# Editing a nanobody against Bacteroidota SecA

The target is the preprotein translocase subunit SecA from Bacteroidota, and the sequence used may represent a single domain.

Target sequence: MLENSCYCCSGKAFEICCQPFLRGNRTPLIPEELMRSRYTAYVLANVDYLLETTLPSKRELYSRREIERWAKNSHWQKLEIIETEENIVMFKAYYRDKKLRPFVHYERSVFEQQEGKWYYADGTIIE

Starting nanobody: EVQLVESGGGVVQPGGSLRLSCVASRIDFDSAAMAWYRQTPGNQRDWLATITSGGNTRYADSVKGRFTVSRDNAKNTVYLQMNSLRPEDTALYYCRDIIKDYWGQGTLVTVSS

Predicted complex (target, then binder):
């Protein structure tokens, strides 16, 4: 039985999966790694990591307070990677709100590379 | 400098209870994800429980139902309530900021008749 498995549902232990990215010891090498680490950041309510990994020119479009509220008020259950293609990741994030009502956040995320680092650039909600 | 200071360890009989505290200084505690670990001589530290900044908790199977992690952000403190203690729970207990990777120095718990 794998103790302390990574929140991103990769099947790996947290300490060798997302934790190195969150603490800054490693940089994600592909968009999927970045997406998994950002999901884990939501689970842990690590708002700094979410902003730091957002494309610098687009950070002003995001409210720190709104990100924090969603991260902290959600009971995150599961991440499912649906499809990856070059700089695109499609995923479903399953969560429940404070009243335990289930939701699925289905997103097509676009990532960009600047100076050798991947950043989250944009996302389209799929209904 | 960041300091995590555990306290509340001691000697207790099997079946007893203890509450450990970890007081954090010079960190943004409200945003921190905190965890408890324990270590016996010659072994790696074993993860026990995590509490996120939003208050969500996760436990190792070996302590689920017996241990409860909680936090008091006004006191910059994370707690580990340990009930139904067993001799195999004897260990040095550490708290950790799992994002910034800071560790306390540990507090000893001995469960012995």
């Amino acid at each position: 039985m794998l103790e302390n498995s990574c929140y991103c549902c990769s099947g790996k232990a947290f300490e060798i999966c997302c934790q190195p990215f969150l603490r800054g010891n490693r940089t994600p090498l592909i968009p999927e790694e970045l997406m998994r680490s950002r999901y884990t950041a939501y689970v842990l309510a690590n708002v700094d990591y979410l902003l730091e990994t957002t494309l610098p020119s687009k950070r002003e479009l995001y409210s720190r307070r709104e990100i924090e509220r969603w991260a902290k008020n959600s009971h995150w259950q599961k991440l499912e990677i649906i499809e990856t293609e070059e700089n695109i990741v499609m995923f479903k994030a399953y969560y429940r709100d404070k009243k335990l009502r289930p939701f699925v956040h289905y997103e097509r995320s676009v990532f960009e590379q600047q100076e050798g680092k991947w950043y989250y650039a944009d996302g389209t909600i799929i209904e | 400098e960041v300091q995590l200071v555990e306290s509340g360890g001691g000697v207790v009989q099997p079946g007893g209870s203890l509450r450990l505290s970890c007081v954090a200084s010079r960190i943004d505690f409200d945003s921190a994800a905190m965890a408890w670990y324990r270590q016996t001589p010659g072994n790696q530290r074993d993860w026990l429980a995590t509490i996120t900044s939003g208050g969500n908790t996760r436990y190792a199977d070996s302590v689920k139902g017996r241990f409860t992690v909680s936090r008091d952000n006004a006191k910059n403190t994370v707690y580990l309530q340990m009930n139904s203690l067993r001799p195999e729970d004897t260990a040095l207990y550490y708290c950790r900021d799992i994002i910034k990777d800071y560790w306390g120095q540990g507090t000893l718990v001995t469960v012995s008749s």

Numbering is sequential along each chain, not by an antibody scheme. The site includes a loop spanning target E3 to Y7, a helix bearing Q19 and R23, and another helix bearing L44. At the start, binder A33, T52, I98 and I99 surround target L44, while binder S53 hydrogen-bonds to its backbone. Binder R58 engages the loop, and binder R96 and D101 form salt bridges with target E15 and R23, respectively.

All structures and binding effects here are computed, not measured.

## Round 1: position 31

The edit S to Y at position 31, in CDR1, is predicted to be damaging. Serine only grazes target A45, whereas tyrosine rests against target E68 and hydrogen-bonds to it. These added contacts do not explain the decline.

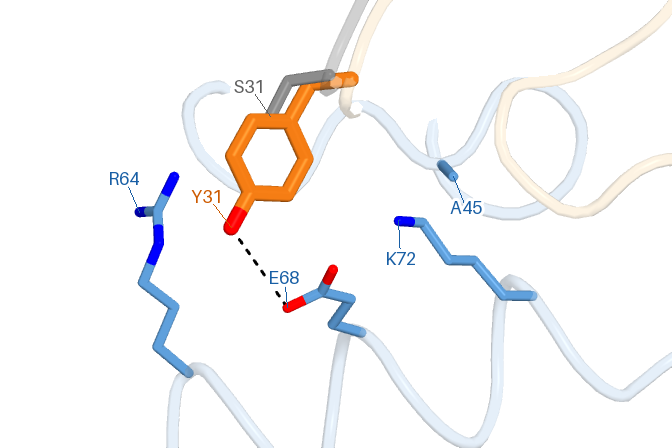
S to Y at position 31, with the old side chain gray, the new one orange, and target A45, R64, E68 and K72 blue. Throughout, dashed lines are the polar contacts of just the one model drawn; the text counts only contacts that most of the models share.

## Round 2: position 99

In CDR3, I to P at position 99 is predicted to be severely damaging. Isoleucine makes hydrophobic contact with target L44, and with proline no reliable pose emerges. Losing that contact, constraining the loop's backbone, or both could be responsible.

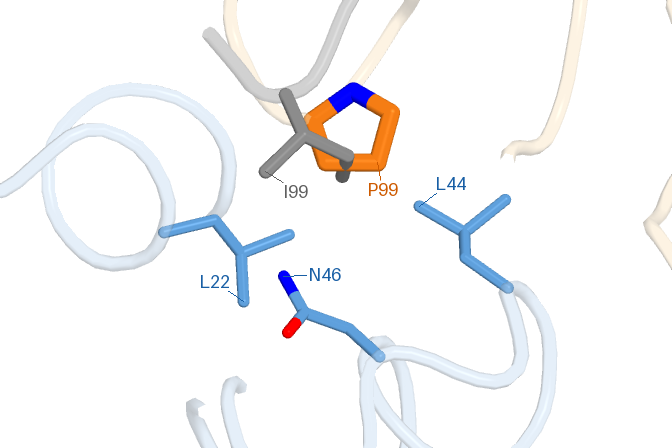
I to P at position 99, beside target L22, L44 and N46.

## Round 3: position 53

A strongly damaging effect is predicted for S to F at position 53, in CDR2. Serine hydrogen-bonds to the backbone of target L44, while the edited binder cannot be placed with confidence. Phenylalanine has no hydroxyl for that bond and is probably too bulky here.

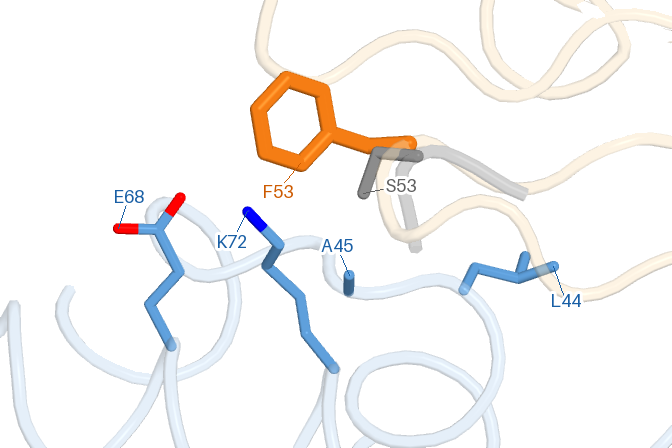
S to F at position 53, with target L44, A45, E68 and K72.

## Round 4: position 101

D to P at position 101, in CDR3, is predicted to be tolerated, with no real gain. The salt bridge and packing with target R23 disappear, and the binder adopts a different pose. Proline now lies against target E107, G123, T124 and I125, with a hydrogen bond between its backbone and that of I125. This says little about proline in the original pose, and the edit is not kept.

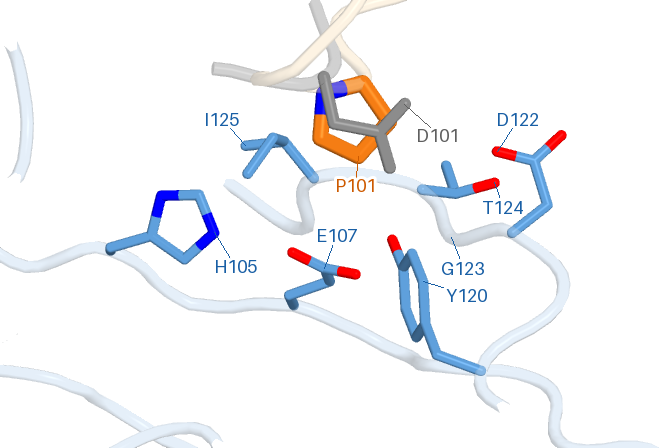
D to P at position 101, with the old binder overlaid on the new pose near target E107 and G123 to I125.

## Round 5: position 54

The CDR2 edit G to K at position 54 is predicted to be highly damaging. Glycine sits just within reach of target K72, and lysine leaves the complex without a dependable pose. Crowding or repulsion between the lysines is plausible, as is a need for glycine's flexibility.

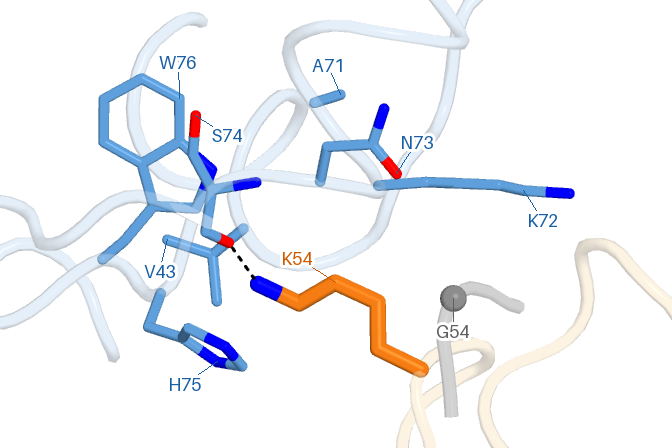
G to K at position 54, with target V43 and A71 to W76.

## Round 6: position 53

S to T at position 53 is predicted to be damaging. Threonine preserves the hydrogen bond to the backbone of target L44, but binder R58 loses its bond to target N4. The extra methyl group may shift how CDR2 sits. The starting nanobody remains the best design so far.

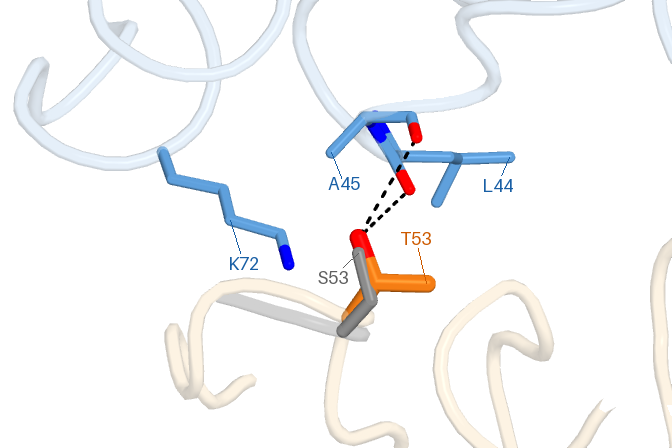
S to T at position 53, near target L44, A45 and K72.

## Round 7: position 96

R to S at position 96, in CDR3, is predicted to be strongly advantageous. Arginine forms a salt bridge with target E15 but also brings its positive charge close to target R23. Serine makes no lasting target contact. Elsewhere, the backbone of binder I98 gains a hydrogen bond to R23, while I98 loses contact with target L44 and binder Y37 loses its bond to E15.

Relieving the repulsion probably lets R23 settle against CDR3, outweighing the lost contacts. The S96 variant becomes the best design so far.

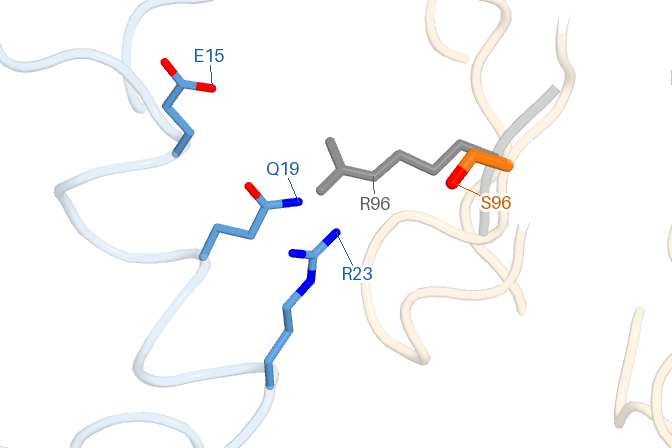
R to S at position 96, with target E15, Q19 and R23.

## Round 8: position 101

With S96 in place, D to Q at position 101 is predicted to be severely damaging. Neutral glutamine cannot keep the salt bridge to target R23. The pose changes, putting it against target E107, G123 and I125, with a hydrogen bond to the G123 backbone. Proline also changes the pose, so aspartate likely helps anchor the original arrangement.

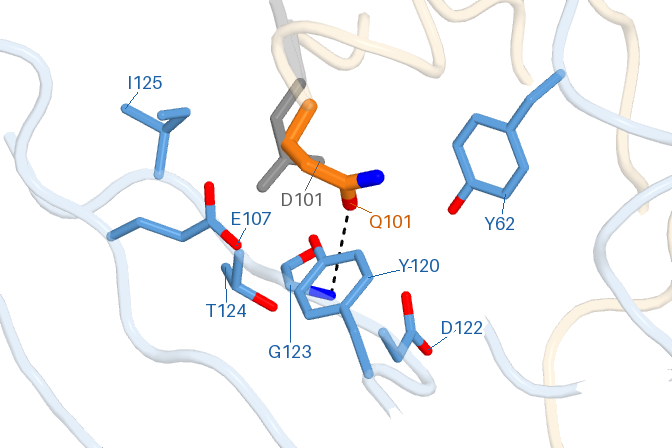
D to Q at position 101, with the old binder overlaid on the new pose near target E107, G123 and I125.

## Round 9: position 53

The prediction for S to N at position 53 is a damaging one. The hydrogen bond moves from the backbone of target L44 to that of A45, and binder T52 loses its contact with L44. The longer side chain seems to loosen the fit around the leucine.

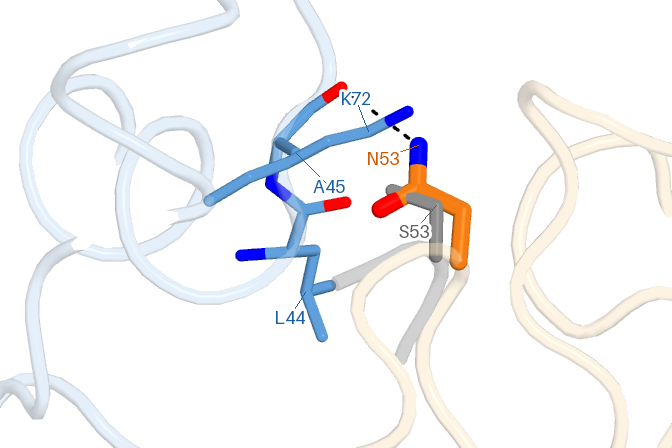
S to N at position 53, beside target L44, A45 and K72.

## Round 10: position 50

In CDR2, T to A at position 50 is predicted to be damaging. Threonine lightly brushes target N4 and Y7, and alanine brushes only Y7. So small a difference offers no clear explanation.

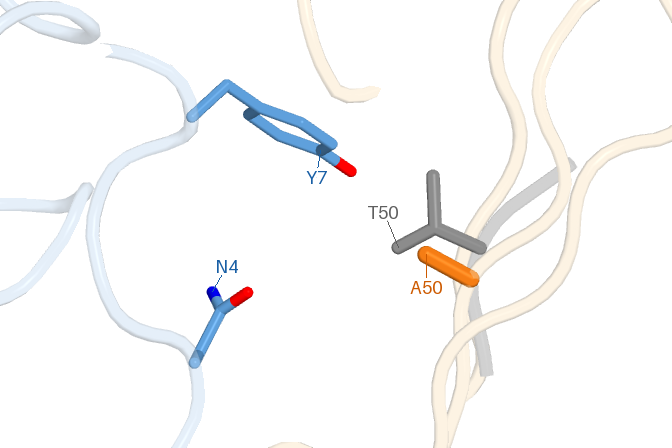
T to A at position 50, with target N4 and Y7.

## Round 11: position 58

R to A at position 58, in CDR2, is predicted to be highly damaging. Arginine hydrogen-bonds to target N4 and the backbone of S5 while lying against Y7. Alanine sustains none of this, and binder T52 also parts from target L44. Arginine's long chain and polar tip appear to secure this side of the interface.

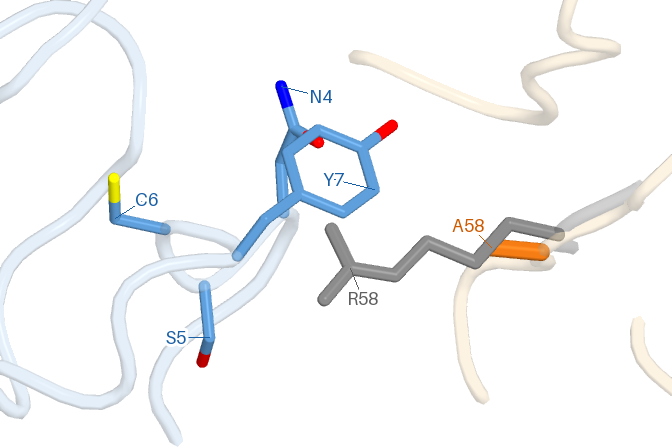
R to A at position 58, alongside target N4 to Y7.

## Round 12: position 30

The CDR1 edit D to K at position 30 is predicted to be neutral. Either residue hydrogen-bonds to target K72 through its own backbone, which may be why reversing the charge matters little. Binder T52 loses contact with target L44 without evident net cost. The best design so far keeps D30.

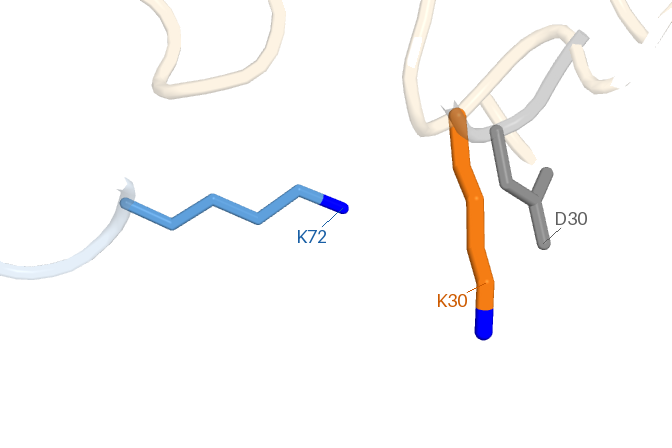
D to K at position 30, near target K72.

## Round 13: position 33

An advantageous effect is predicted for A to N at position 33, in CDR1. In the best design so far, alanine makes only marginal contact with target L44. Asparagine reaches far enough to press against the leucine and hydrogen-bond to its backbone, which probably accounts for the gain. N33 is carried forward with S96.

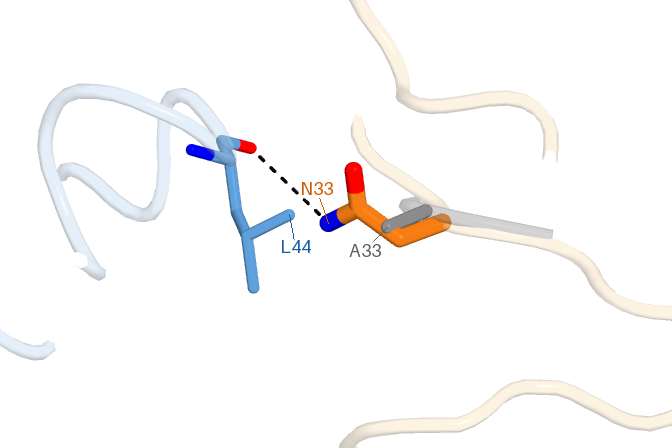
A to N at position 33, beside target L44.

## Round 14: position 53

S to D at position 53 is predicted to be damaging. Aspartate trades the hydrogen bond to the backbone of target L44 for a salt bridge with target K72. Taken with phenylalanine, threonine and asparagine, this suggests that the position needs both the L44 bond and serine's small size.

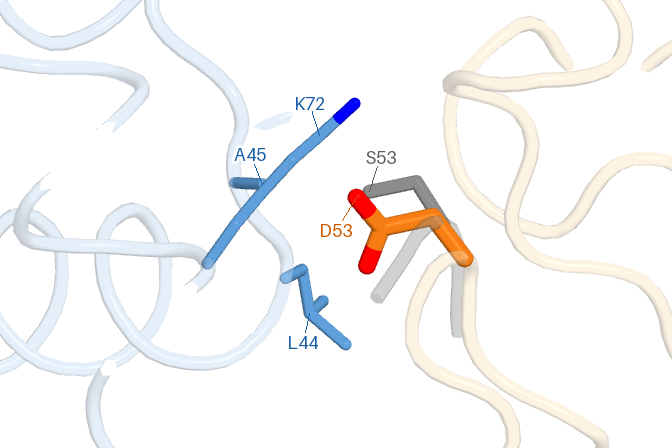
S to D at position 53, with target L44, A45 and K72.

## Round 15: position 58

Against the best design so far, R to Y at position 58 is predicted to be damaging. Tyrosine keeps contact with target Y7, adds V43 and hydrogen-bonds to the W76 backbone, but gives up the bonds to N4 and S5. Binder T50 gains a hydrogen bond to Y7, while binder N56 bonds to the backbone of target S74 and leans on H75. These additions apparently fail to replace arginine's hold on the loop.

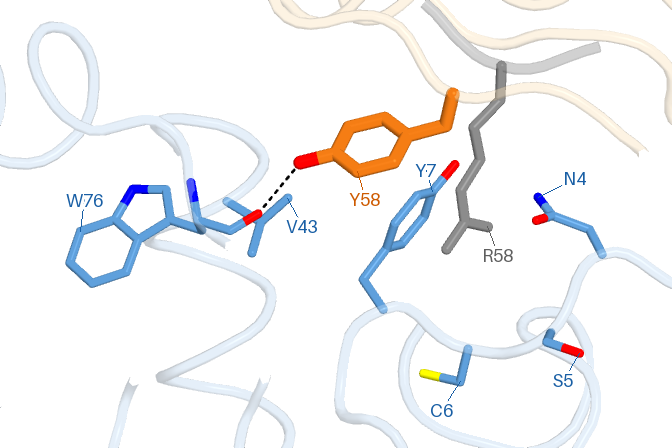
R to Y at position 58, with target N4 to Y7, V43 and W76.

## Round 16: position 98

I to L at position 98, in CDR3, is predicted to be damaging. Its backbone still hydrogen-bonds to target Q19 and R23, but the side chain no longer meets target F14, and binder I99 loses contact with target L44. Since both residues are hydrophobic and equal in size, isoleucine's branching pattern likely makes the difference.

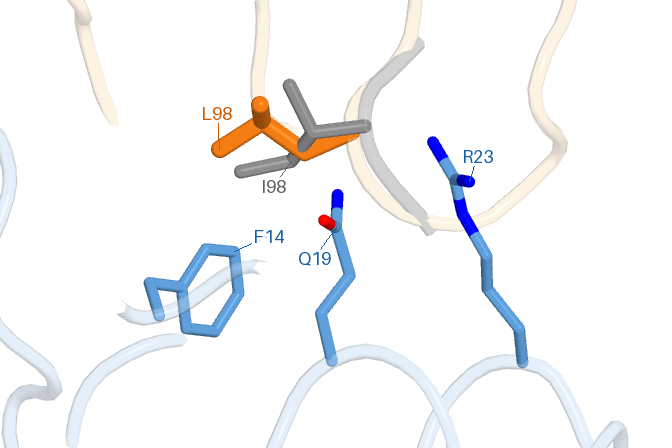
I to L at position 98, near target F14, Q19 and R23.

## Round 17: position 58

A damaging result is predicted for R to F at position 58. The ring sits against target Y7 and V43 but cannot hydrogen-bond to N4 or S5. Binder T50 and N56 gain bonds to target Y7 and H75, respectively, and binder D61 is no longer near the like charge of target E3. Both aromatic edits cost less than alanine does in its round, suggesting that packing fills part of arginine's role.

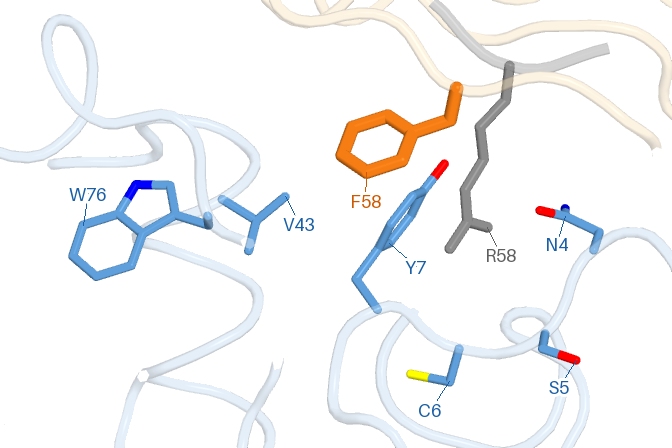
R to F at position 58, with target N4 to Y7, V43 and W76.

## Round 18: position 33

N to P at position 33 is predicted to be damaging. Proline still touches target L44 but has no side-chain amide to bond with its backbone. Binder I99 also loses L44, although binder N56 gains a hydrogen bond to target H75. The result supports a role for asparagine's hydrogen bond beyond simply filling space.

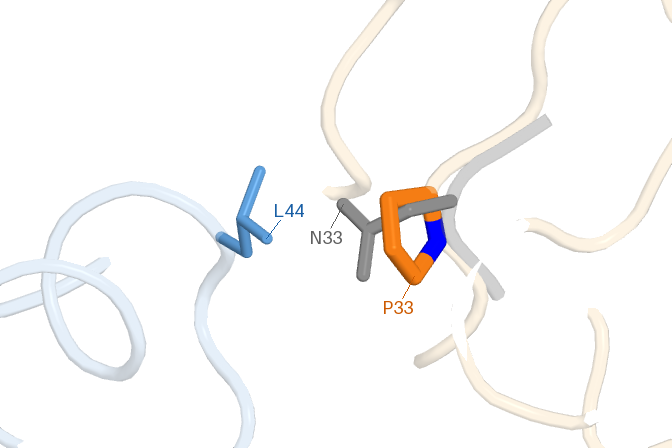
N to P at position 33, next to target L44.

## Round 19: position 50

T to G at position 50 is predicted to be tolerated, with essentially no change. Glycine gives up threonine's faint contacts with target N4 and Y7. The contacts do not explain why glycine is accepted when alanine is not, and T50 stays.

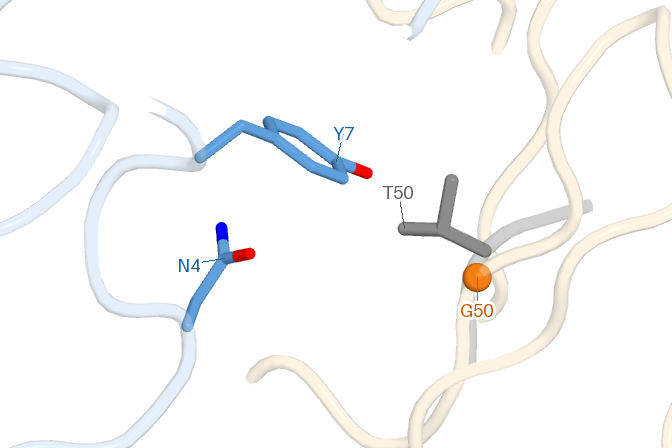
T to G at position 50, beside target N4 and Y7.

## The final design

The best design overall carries R to S at position 96 and A to N at position 33. Its interface is modelled with confidence, and together the edits are predicted to be strongly advantageous over the start.

Final sequence: EVQLVESGGGVVQPGGSLRLSCVASRIDFDSANMAWYRQTPGNQRDWLATITSGGNTRYADSVKGRFTVSRDNAKNTVYLQMNSLRPEDTALYYCSDIIKDYWGQGTLVTVSS

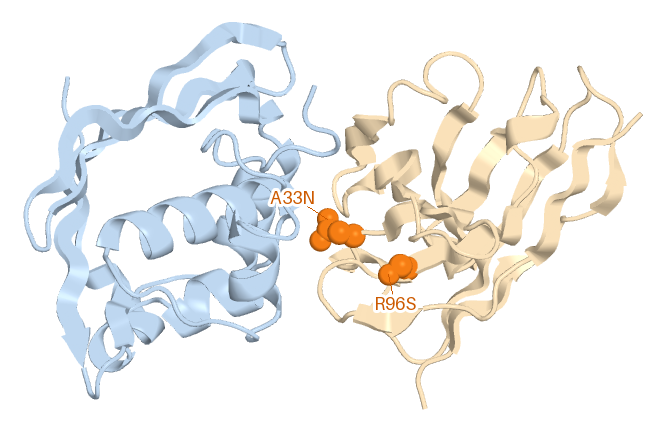
The final complex, with the target pale blue, the binder pale orange, and the edited side chains N33 and S96 as orange spheres.

## What this target wants from a binder

The predictions favor a binder that engages both the side chain and the backbone of target L44. Binder N33, T52 and I99 supply the packing, with I99 also reaching target L22, while the compact polar side chains of N33 and S53 supply the hydrogen bonds.

At the target loop from N4 to Y7, they favor arginine at binder position 58, which combines packing with hydrogen bonding. Near target R23, they favor an acidic D101 and a small, uncharged residue such as serine at position 96. Isoleucine suits position 98, where its side chain meets target F14 and its backbone bonds to Q19 and R23.

The predictions argue against arginine at binder position 96, lysine at 54, anything bulkier than serine at 53, and proline at 33 or 99. Extra contacts alone are a poor guide: a salt bridge can be worth giving up when it brings a like charge close to the target.